The target is UPF0102 protein LZ24_01359 from Desulfobotulus.

Target sequence: MSGLFSRIKGLAAERAACDFLKGAGFCILEKNFRSRFGEIDIVAREGDTLVFVEVKARSSSGYGSAFEAVDRRKQQKILRTALFYISRNLLDDPYLRFDVISVNANGQCFHIPDAFGPEE

Starting nanobody, numbered sequentially along the chain: QVKLEESGGGLVQAGGSLRLSCAASGRFSSINTVGWFRQTPGKERELVAAIRIASGRAHYADSVKGRFTISRDNAKSTVYLQMNSLKPEDTAVYYCAANLRSENRGYWGPGTQVTVSS

Here is the predicted structure of the unmutated complex.
């Protein structure tokens, strides 16, 4: 029961994030991209930049956790999965960015661009 | 922990400029990204600009590109938002927010009012 409800909430949050990104001028390339290393909720493009997006669904409507970091273990899984995406799609040295979209209980999206990534 | 405080808001005529400051106390070197958000009554907060502290790489909402510039001064533990060519639509409370590299939580300032008169 709770697992099903969590999945439904996650799907609603991912739909809200995709709609938000489209409205902000992003092109959605893939959703729920998976590899043996992990998964990426949304792969998008903003101009010439390939943007890997983590969607965080929140139970509350407050602002307190909206600008919250992704834990380091999750970051590494996302990075490895992004490299797999780049290799599989034969992309040549694209500009990369890792973003977070936090979605609250009301479906409001808070976009945190460049929220994490490898250091230079 | 980190405490954020905005300043530099006020009343300005359309076409004018303002510079907002977000002063961070505490562990500024632990901050990964600082964002500026704005909110009008009855609406949700929206992203205006963000800067990654280590690299200085900046990001902007489409509505402010070319008019606003975000920057940081690591020595002063401060992030700035230079707002040029201001429009009445830019009227809002402006909040700075930060996430930390080492903590799974974000921090918000109390906000500063910007009012652009026609």
């Amino acid at each position: 029961m709770s697992g099903l409800f969590s999945r439904i909430k996650g799907l609603a949050a991912e739909r809200a994030a995709c709609d938000f990104l489209k409205g902000a001028g992003f092109c959605i390339l893939e959703k729920n991209f998976r590899s043996r290393f992990g998964e990426i909720d949304i792969v998008a493009r903003e101009g010439d930049t390939l943007v890997f997006v983590e969607v965080k669904a929140r139970s509350s409507s407050g602002y307190g956790s909206a600008f919250e970091a992704v834990d380091r273990r999750k970051q590494q899984k996302i990075l490895r999965t992004a490299l797999f995406y780049i290799s599989r799609n034969l992309l040549d040295d694209p500009y990369l960015r890792f973003d977070v979209i936090s979605v609250n209980a009301n479906g409001q999206c808070f976009h945190i661009p460049d929220a994490f990534g490898p250091e230079e | 922990q980190v405490k954020l405080e905005e300043s530099g808001g006020g009343l300005v005529q359309a076409g004018g400029s303002l510079r907002l400051s977000c002063a961070a106390s505490g562990r500024f070197s632990s901050i990964n990204t600082v964002g500026w958000f704005r909110q009008t009554p009855g609406k949700e907060r929206e992203l205006v600009a963000a800067i990654r502290i280590a690299s200085g790489r900046a990001h902007y909402a489409d509505s402010v590109k070319g008019r606003f510039t975000i920057s940081r001064d690591n020595a002063k533990s401060t992030v700035y938002l230079q707002m040029n060519s201001l429009k009445p639509e830019d009227t809002a409370v402006y909040y700075c927010a930060a996430n930390l590299r080492s903590e799974n939580r974000g921090y918000w300032g109390p906000g500063t009012q910007v009012t652009v008169s026609s």

All structures and binding outcomes here are computed predictions rather than measurements.

Trial 1 is Ala97Ile in the binder's CDR3, where alanine rests against target Phe67. Following this edit, the binder is predicted to bind more strongly. Isoleucine reaches target Phe67, Phe110 and Ile112, probably filling this hydrophobic patch better, although binder Phe37 and Asn99 lose touch with Phe67. This becomes the baseline.

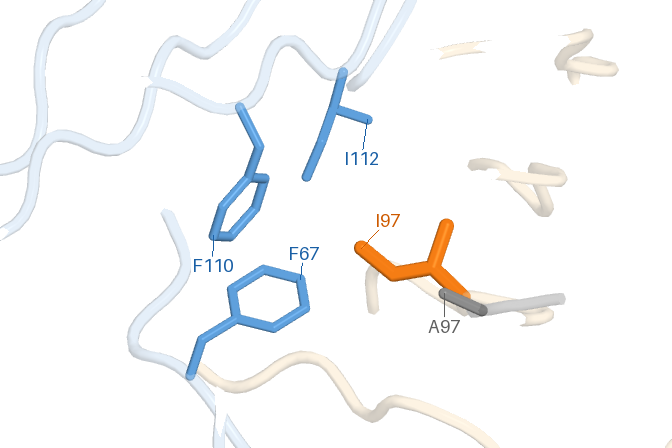
Ala97Ile beside target Phe67, Phe110 and Ile112, with the old side chain gray, the new one orange and target residues blue. Dashes in these pictures mark polar contacts in a single prediction; the description keeps to bonds found in a majority of the models.

Trial 2 is Thr33Ile+Arg101Ile+Asn104Gly+Gly106Thr. In CDR1, Thr33 hydrogen-bonds to the backbone of target Asp114. In CDR3, Arg101 forms a salt bridge with target Glu120, while Asn104 and Gly106 pair backbone to backbone with target Ala69 and Phe67. The variant loses a great deal of predicted affinity and has no reliable pose. Disturbed backbone pairing is one possible cause, but no edit is isolated.

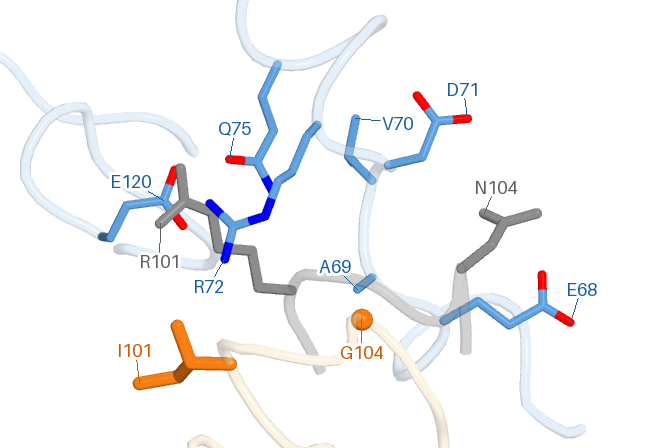
Arg101Ile+Asn104Gly near target Ala69, Asp71, Arg72 and Glu120.

Trial 3, Ile97Ala+Arg101Lys+Asn104Arg+Gly106Ser, changes those same CDR3 residues and the isoleucine on the hydrophobic patch. Applied to the baseline, it is predicted to strongly disfavor binding. No dependable complex emerges, so contacts cannot apportion the loss.

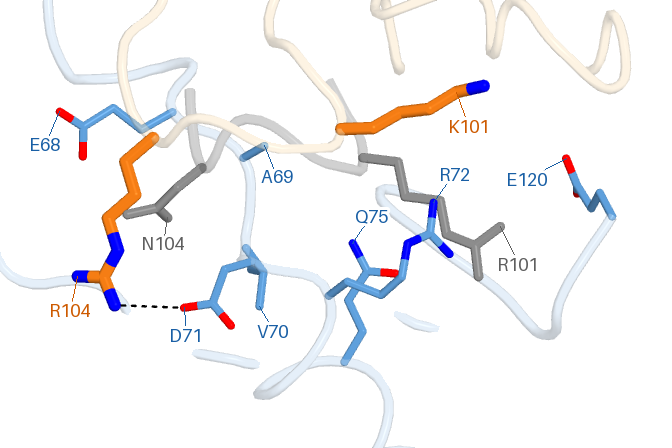
Asn104Arg+Arg101Lys near target Ala69, Asp71, Arg72 and Glu120.

Trial 4 is Asn104Arg alone. Besides pairing with target Ala69, the asparagine lies against target Asp71 and hydrogen-bonds to its backbone. The model suggests that affinity is lower than before. Arginine keeps the Ala69 pairing but loses both Asp71 contacts, which a short amide may be better placed to make.

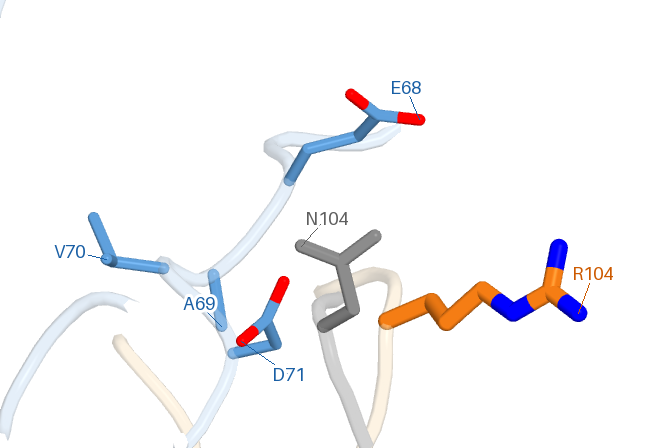
Asn104Arg beside target Glu68 through Asp71.

Trial 5 is Arg101Lys+Gly106Ser. Arg101 bridges to target Glu120 but also sits near the like-charged target Arg72, and Gly106 pairs with target Phe67. The target is expected to be bound far worse than by the baseline. Lysine only grazes the target, while serine presses against Phe67 and hydrogen-bonds to it without the original backbone pairing. Position 106 may lack room for a side chain, though either edit could be responsible.

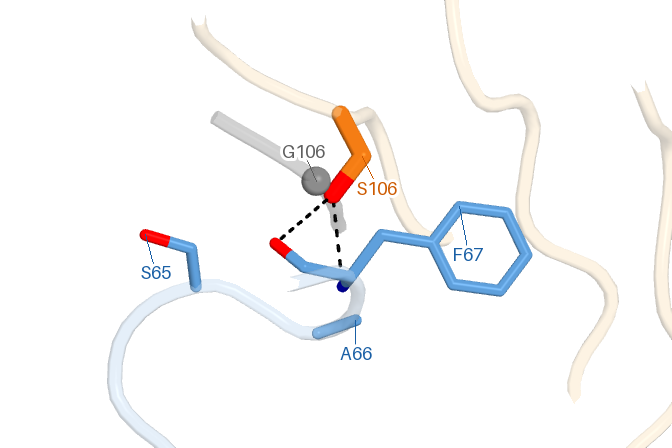
Gly106Ser beside target Ser65, Ala66 and Phe67.

Trial 6 is Arg52His+Tyr107Asp. Arg52 in CDR2 contacts target Phe116 and forms salt bridges with Asp114 and Glu120, while Tyr107 in CDR3 leans on target Ala66. This pair greatly weakens predicted binding. The binder cannot be placed with confidence, perhaps because a shift toward negative charge suits this acidic surface poorly.

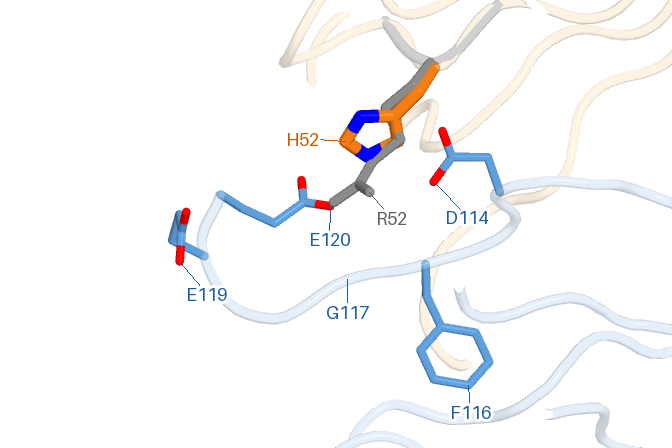
Arg52His laid onto the baseline pose, near target Asp114, Phe116 and Glu120.

Trial 7 is Arg57His+His59Phe+Ala98Phe+Arg101His. In CDR2, Arg57 makes a salt bridge and His59 a hydrogen bond to target Asp114. In CDR3, Ala98 grazes target Phe67 and Arg101 pairs with target Glu120. Following these edits, the binder is predicted to bind far more weakly, with no trustworthy pose. Stripping Asp114 of polar partners plausibly contributes.

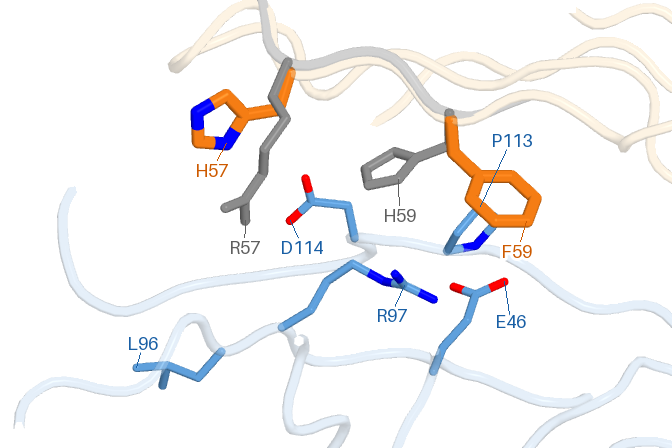
His59Phe+Arg57His laid onto the baseline pose, near target Arg97, Pro113 and Asp114.

Trial 8 is Asn32Ser+Arg101Lys. Asn32 in CDR1 touches target Ala115 and Phe116, bonding to the Ala115 backbone, and Arg101 lies near target Glu120 and Arg72. The variant gains predicted affinity, and both edits join the baseline. Serine keeps the Ala115 bond. Lys101 gives up the salt bridge and bonds through its backbone to target Gln75, while binder Ser102 pairs with the Arg72 backbone. Relief of charge repulsion may help, though neither edit is isolated. Since lysine is tolerated here, Gly106Ser becomes the likelier culprit in trial 5.

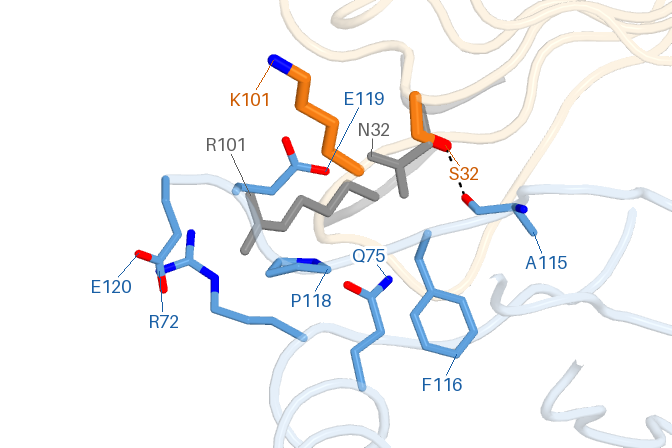
Arg101Lys+Asn32Ser with target Arg72, Gln75, Ala115 and Phe116.

Trial 9 is Ser32Asp, at the serine bonded to the backbone of target Ala115. Applied to the baseline, it strongly disfavors modelled binding and leaves the pose uncertain. Neutral asparagine and serine both fit here, so the carboxylate may be repelled by target Asp114 and Glu119.

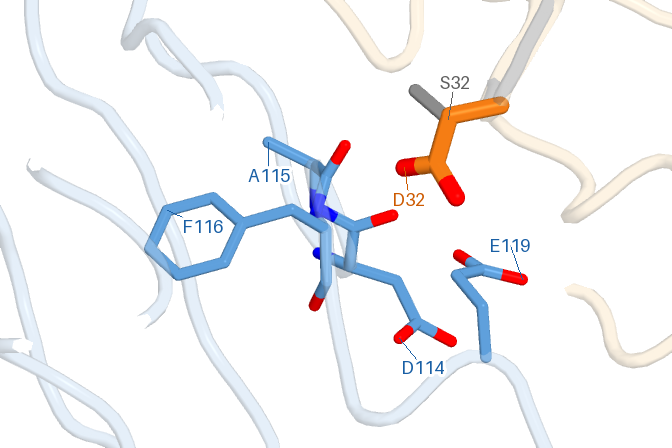
Ser32Asp laid onto the baseline pose, near target Asp114, Ala115 and Glu119.

Trial 10 is Ile97Ala+Gly106Asp. Ile97 contacts target Phe67 and Ile112, and Gly106 pairs with the Phe67 backbone. The model puts affinity far lower than before and finds no convincing pose. Reduced hydrophobic contact and crowding at position 106 could both contribute.

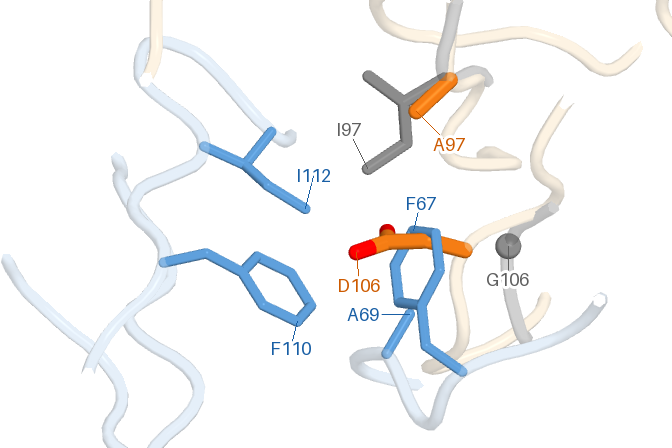
Gly106Asp+Ile97Ala laid onto the baseline pose, near target Phe67, Phe110 and Ile112.

Trial 11 is Gly35Pro+Ile97Ala+Leu100Thr+Arg105Lys. Gly35 in CDR1 has no consistent target contact, Ile97 touches target Phe67 and Ile112, and CDR3's Leu100 and Arg105 only brush the target. The target is expected to be bound better than by the baseline, so all four edits carry forward. Pro35 now meets Ile112, Ala97 keeps Phe67, and Thr100 and Lys105 stay peripheral. Proline may take over part of isoleucine's job, making alanine sufficient, but no variant tests that separately.

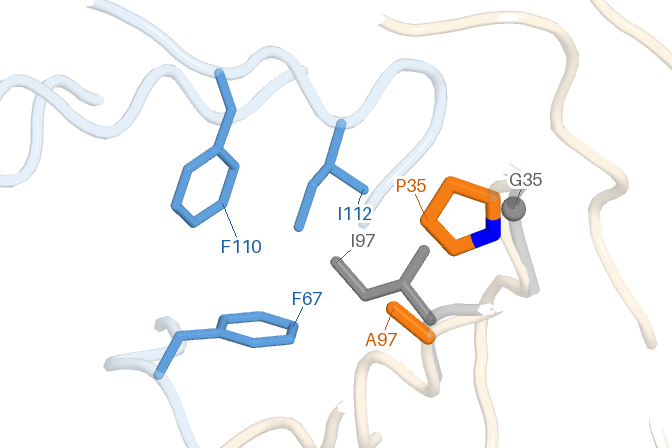
Ile97Ala+Gly35Pro beside target Phe67, Phe110 and Ile112.

Trial 12 is Ala98Ser, at a residue that only skims target Phe67. This edit greatly weakens predicted binding. Serine makes the same marginal contact, which does not explain the drop. Elsewhere, binder Glu44, Lys101 and Trp108 lose bonds to target Arg58, Gln75 and Ser65 respectively, while other contacts form, so the loop may have shifted.

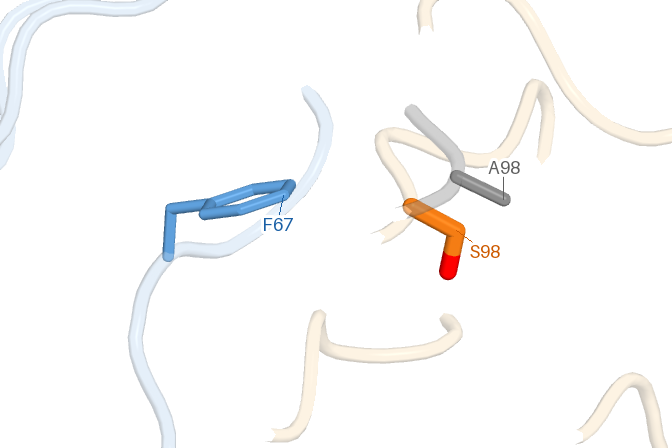
Ala98Ser beside target Phe67.

Trial 13 is Arg52His+Asn99Tyr. Arg52 lies against target Asp114 and Phe116 and bonds to the Asp114 backbone. Asn99 in CDR3 touches target Ile112 and bonds to the Ala115 backbone. Following these edits, the binder is predicted to bind far more weakly, in a different pose. His52 sits on target His111 and Pro113, while Tyr99 keeps asparagine's contacts and adds target Phe67. Both variants carrying Arg52His fare badly, which suggests that arginine's reach or charge matters without proving it.

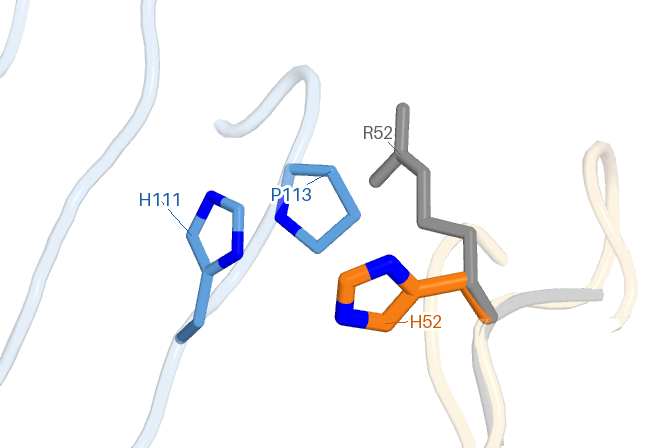
Arg52His near target His111 and Pro113, with the old binder laid onto the new pose.

Trial 14 is Thr33Ser+Glu103Lys. Thr33 touches target Asp114 and bonds to its backbone, while Glu103 in CDR3 brushes target Ala69 through Asp71. The variant loses much of its predicted affinity. Ser33 switches to target Ala115, Lys103 hardly engages, and binder Asn99 leaves target Ile112. Threonine's methyl may help position CDR1, though the charge reversal could matter too.

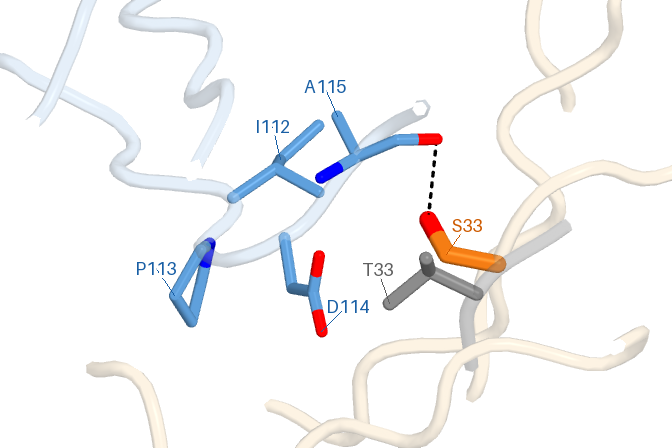
Thr33Ser beside target Ile112 through Ala115.

Trial 15 is Thr33Glu, at that same contact with target Asp114. Applied to the baseline, it is predicted to strongly disfavor binding, and no reliable pose remains. A longer, negative side chain probably fits poorly next to the aspartate.

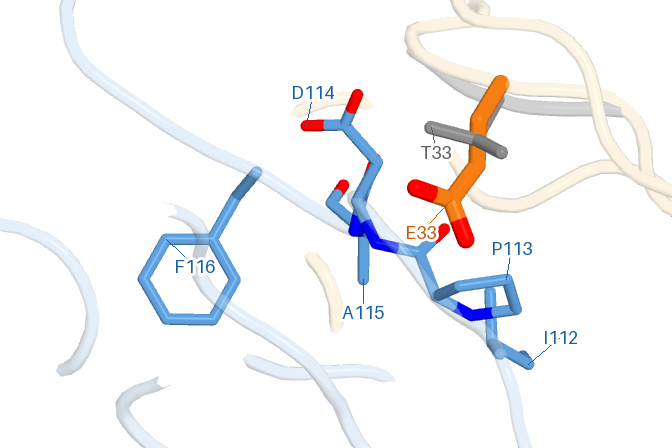
Thr33Glu laid onto the baseline pose, near target Ile112 through Phe116.

Trial 16 is Thr33Val+Asn99Met+Lys101Asn+Asn104Met. The old residues hydrogen-bond to target Asp114, Ala115, Gln75 and Ala69 respectively. The model suggests that affinity ends up lower. Val33 touches target Asp114 and Ala115, and Met99 touches target Phe67, Ala69 and Ile112, but both lose their hydrogen bonds. The Asn101 backbone bonds to target Arg72, and Met104 keeps the Ala69 pairing. The added nonpolar contact may not repay the lost bonds.

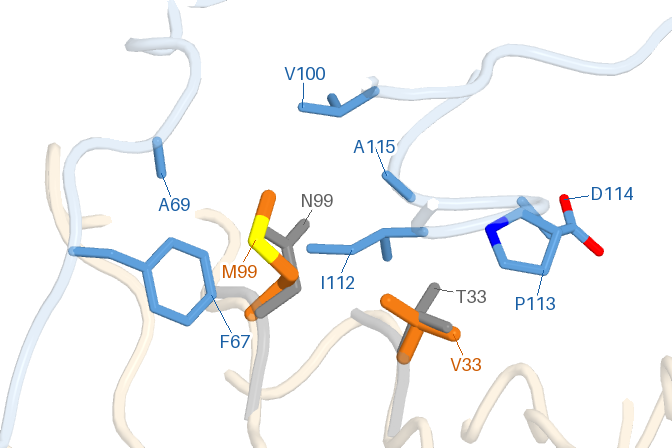
Asn99Met+Thr33Val with target Phe67, Ile112, Asp114 and Ala115.

Trial 17 is Arg52Lys+Ala98Leu+Lys101Tyr+Ser102Gln. Arg52 contacts target Asp114 and Phe116, Ala98 grazes target Phe67, Lys101 bonds to target Gln75, and Ser102 touches target Arg72. Together these edits greatly weaken computed binding. Lys52 forms a salt bridge with Asp114 but loses Phe116, and none of the three new CDR3 residues holds a lasting contact. Keeping a positive charge at position 52 apparently cannot offset those losses.

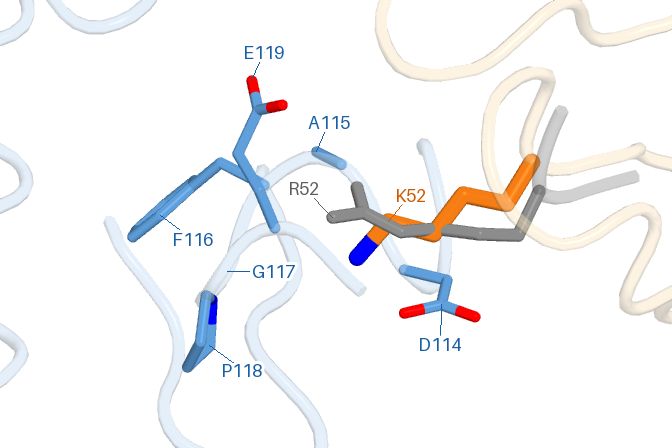
Arg52Lys near target Asp114, Phe116 and Glu119.

The best design is the one from trial 11. It differs from the start by Asn32Ser+Gly35Pro+Leu100Thr+Arg101Lys+Arg105Lys, is predicted to bind far better, and has a confidently modelled interface.

Final sequence: QVKLEESGGGLVQAGGSLRLSCAASGRFSSISTVPWFRQTPGKERELVAAIRIASGRAHYADSVKGRFTISRDNAKSTVYLQMNSLKPEDTAVYYCAANTKSENKGYWGPGTQVTVSS

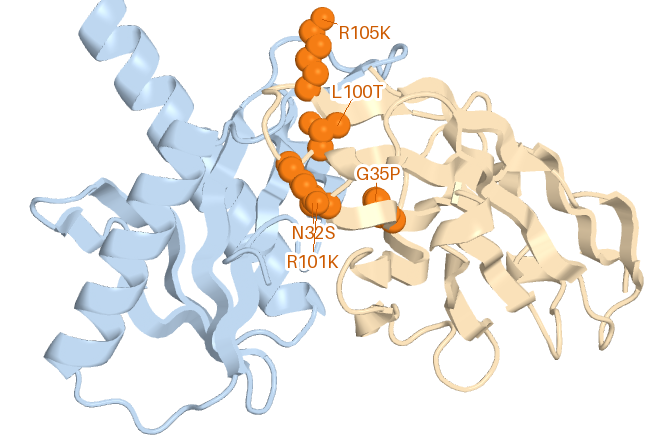
The final complex, with the target pale blue, the binder pale orange and side chains that differ from the start as orange spheres.

For this target, the predictions favor nonpolar cover over its Phe67 and Ile112, supplied by binder Ile97 or by Pro35 with Ala97. The binder's framework residues Phe37 and Trp108 extend that cover to target Phe110.

Around target Asp114 and Ala115, they favor compact, neutral hydrogen-bonding residues (binder Ser32, Thr33 and Asn99), alongside Arg52, Arg57 and His59 in CDR2. Along target Phe67 to Ala69, they favor intact backbone pairing through binder Gly106 and Asn104, with Lys101 and Ser102 meeting target Gln75 and Arg72.

The clearest things to avoid in the binder are acidic residues at 32 or 33, serine at 98 and arginine at 104, each of which lowers predicted affinity on its own. Replacing Arg52 or Gly106 also looks risky, although that evidence comes only from combined edits.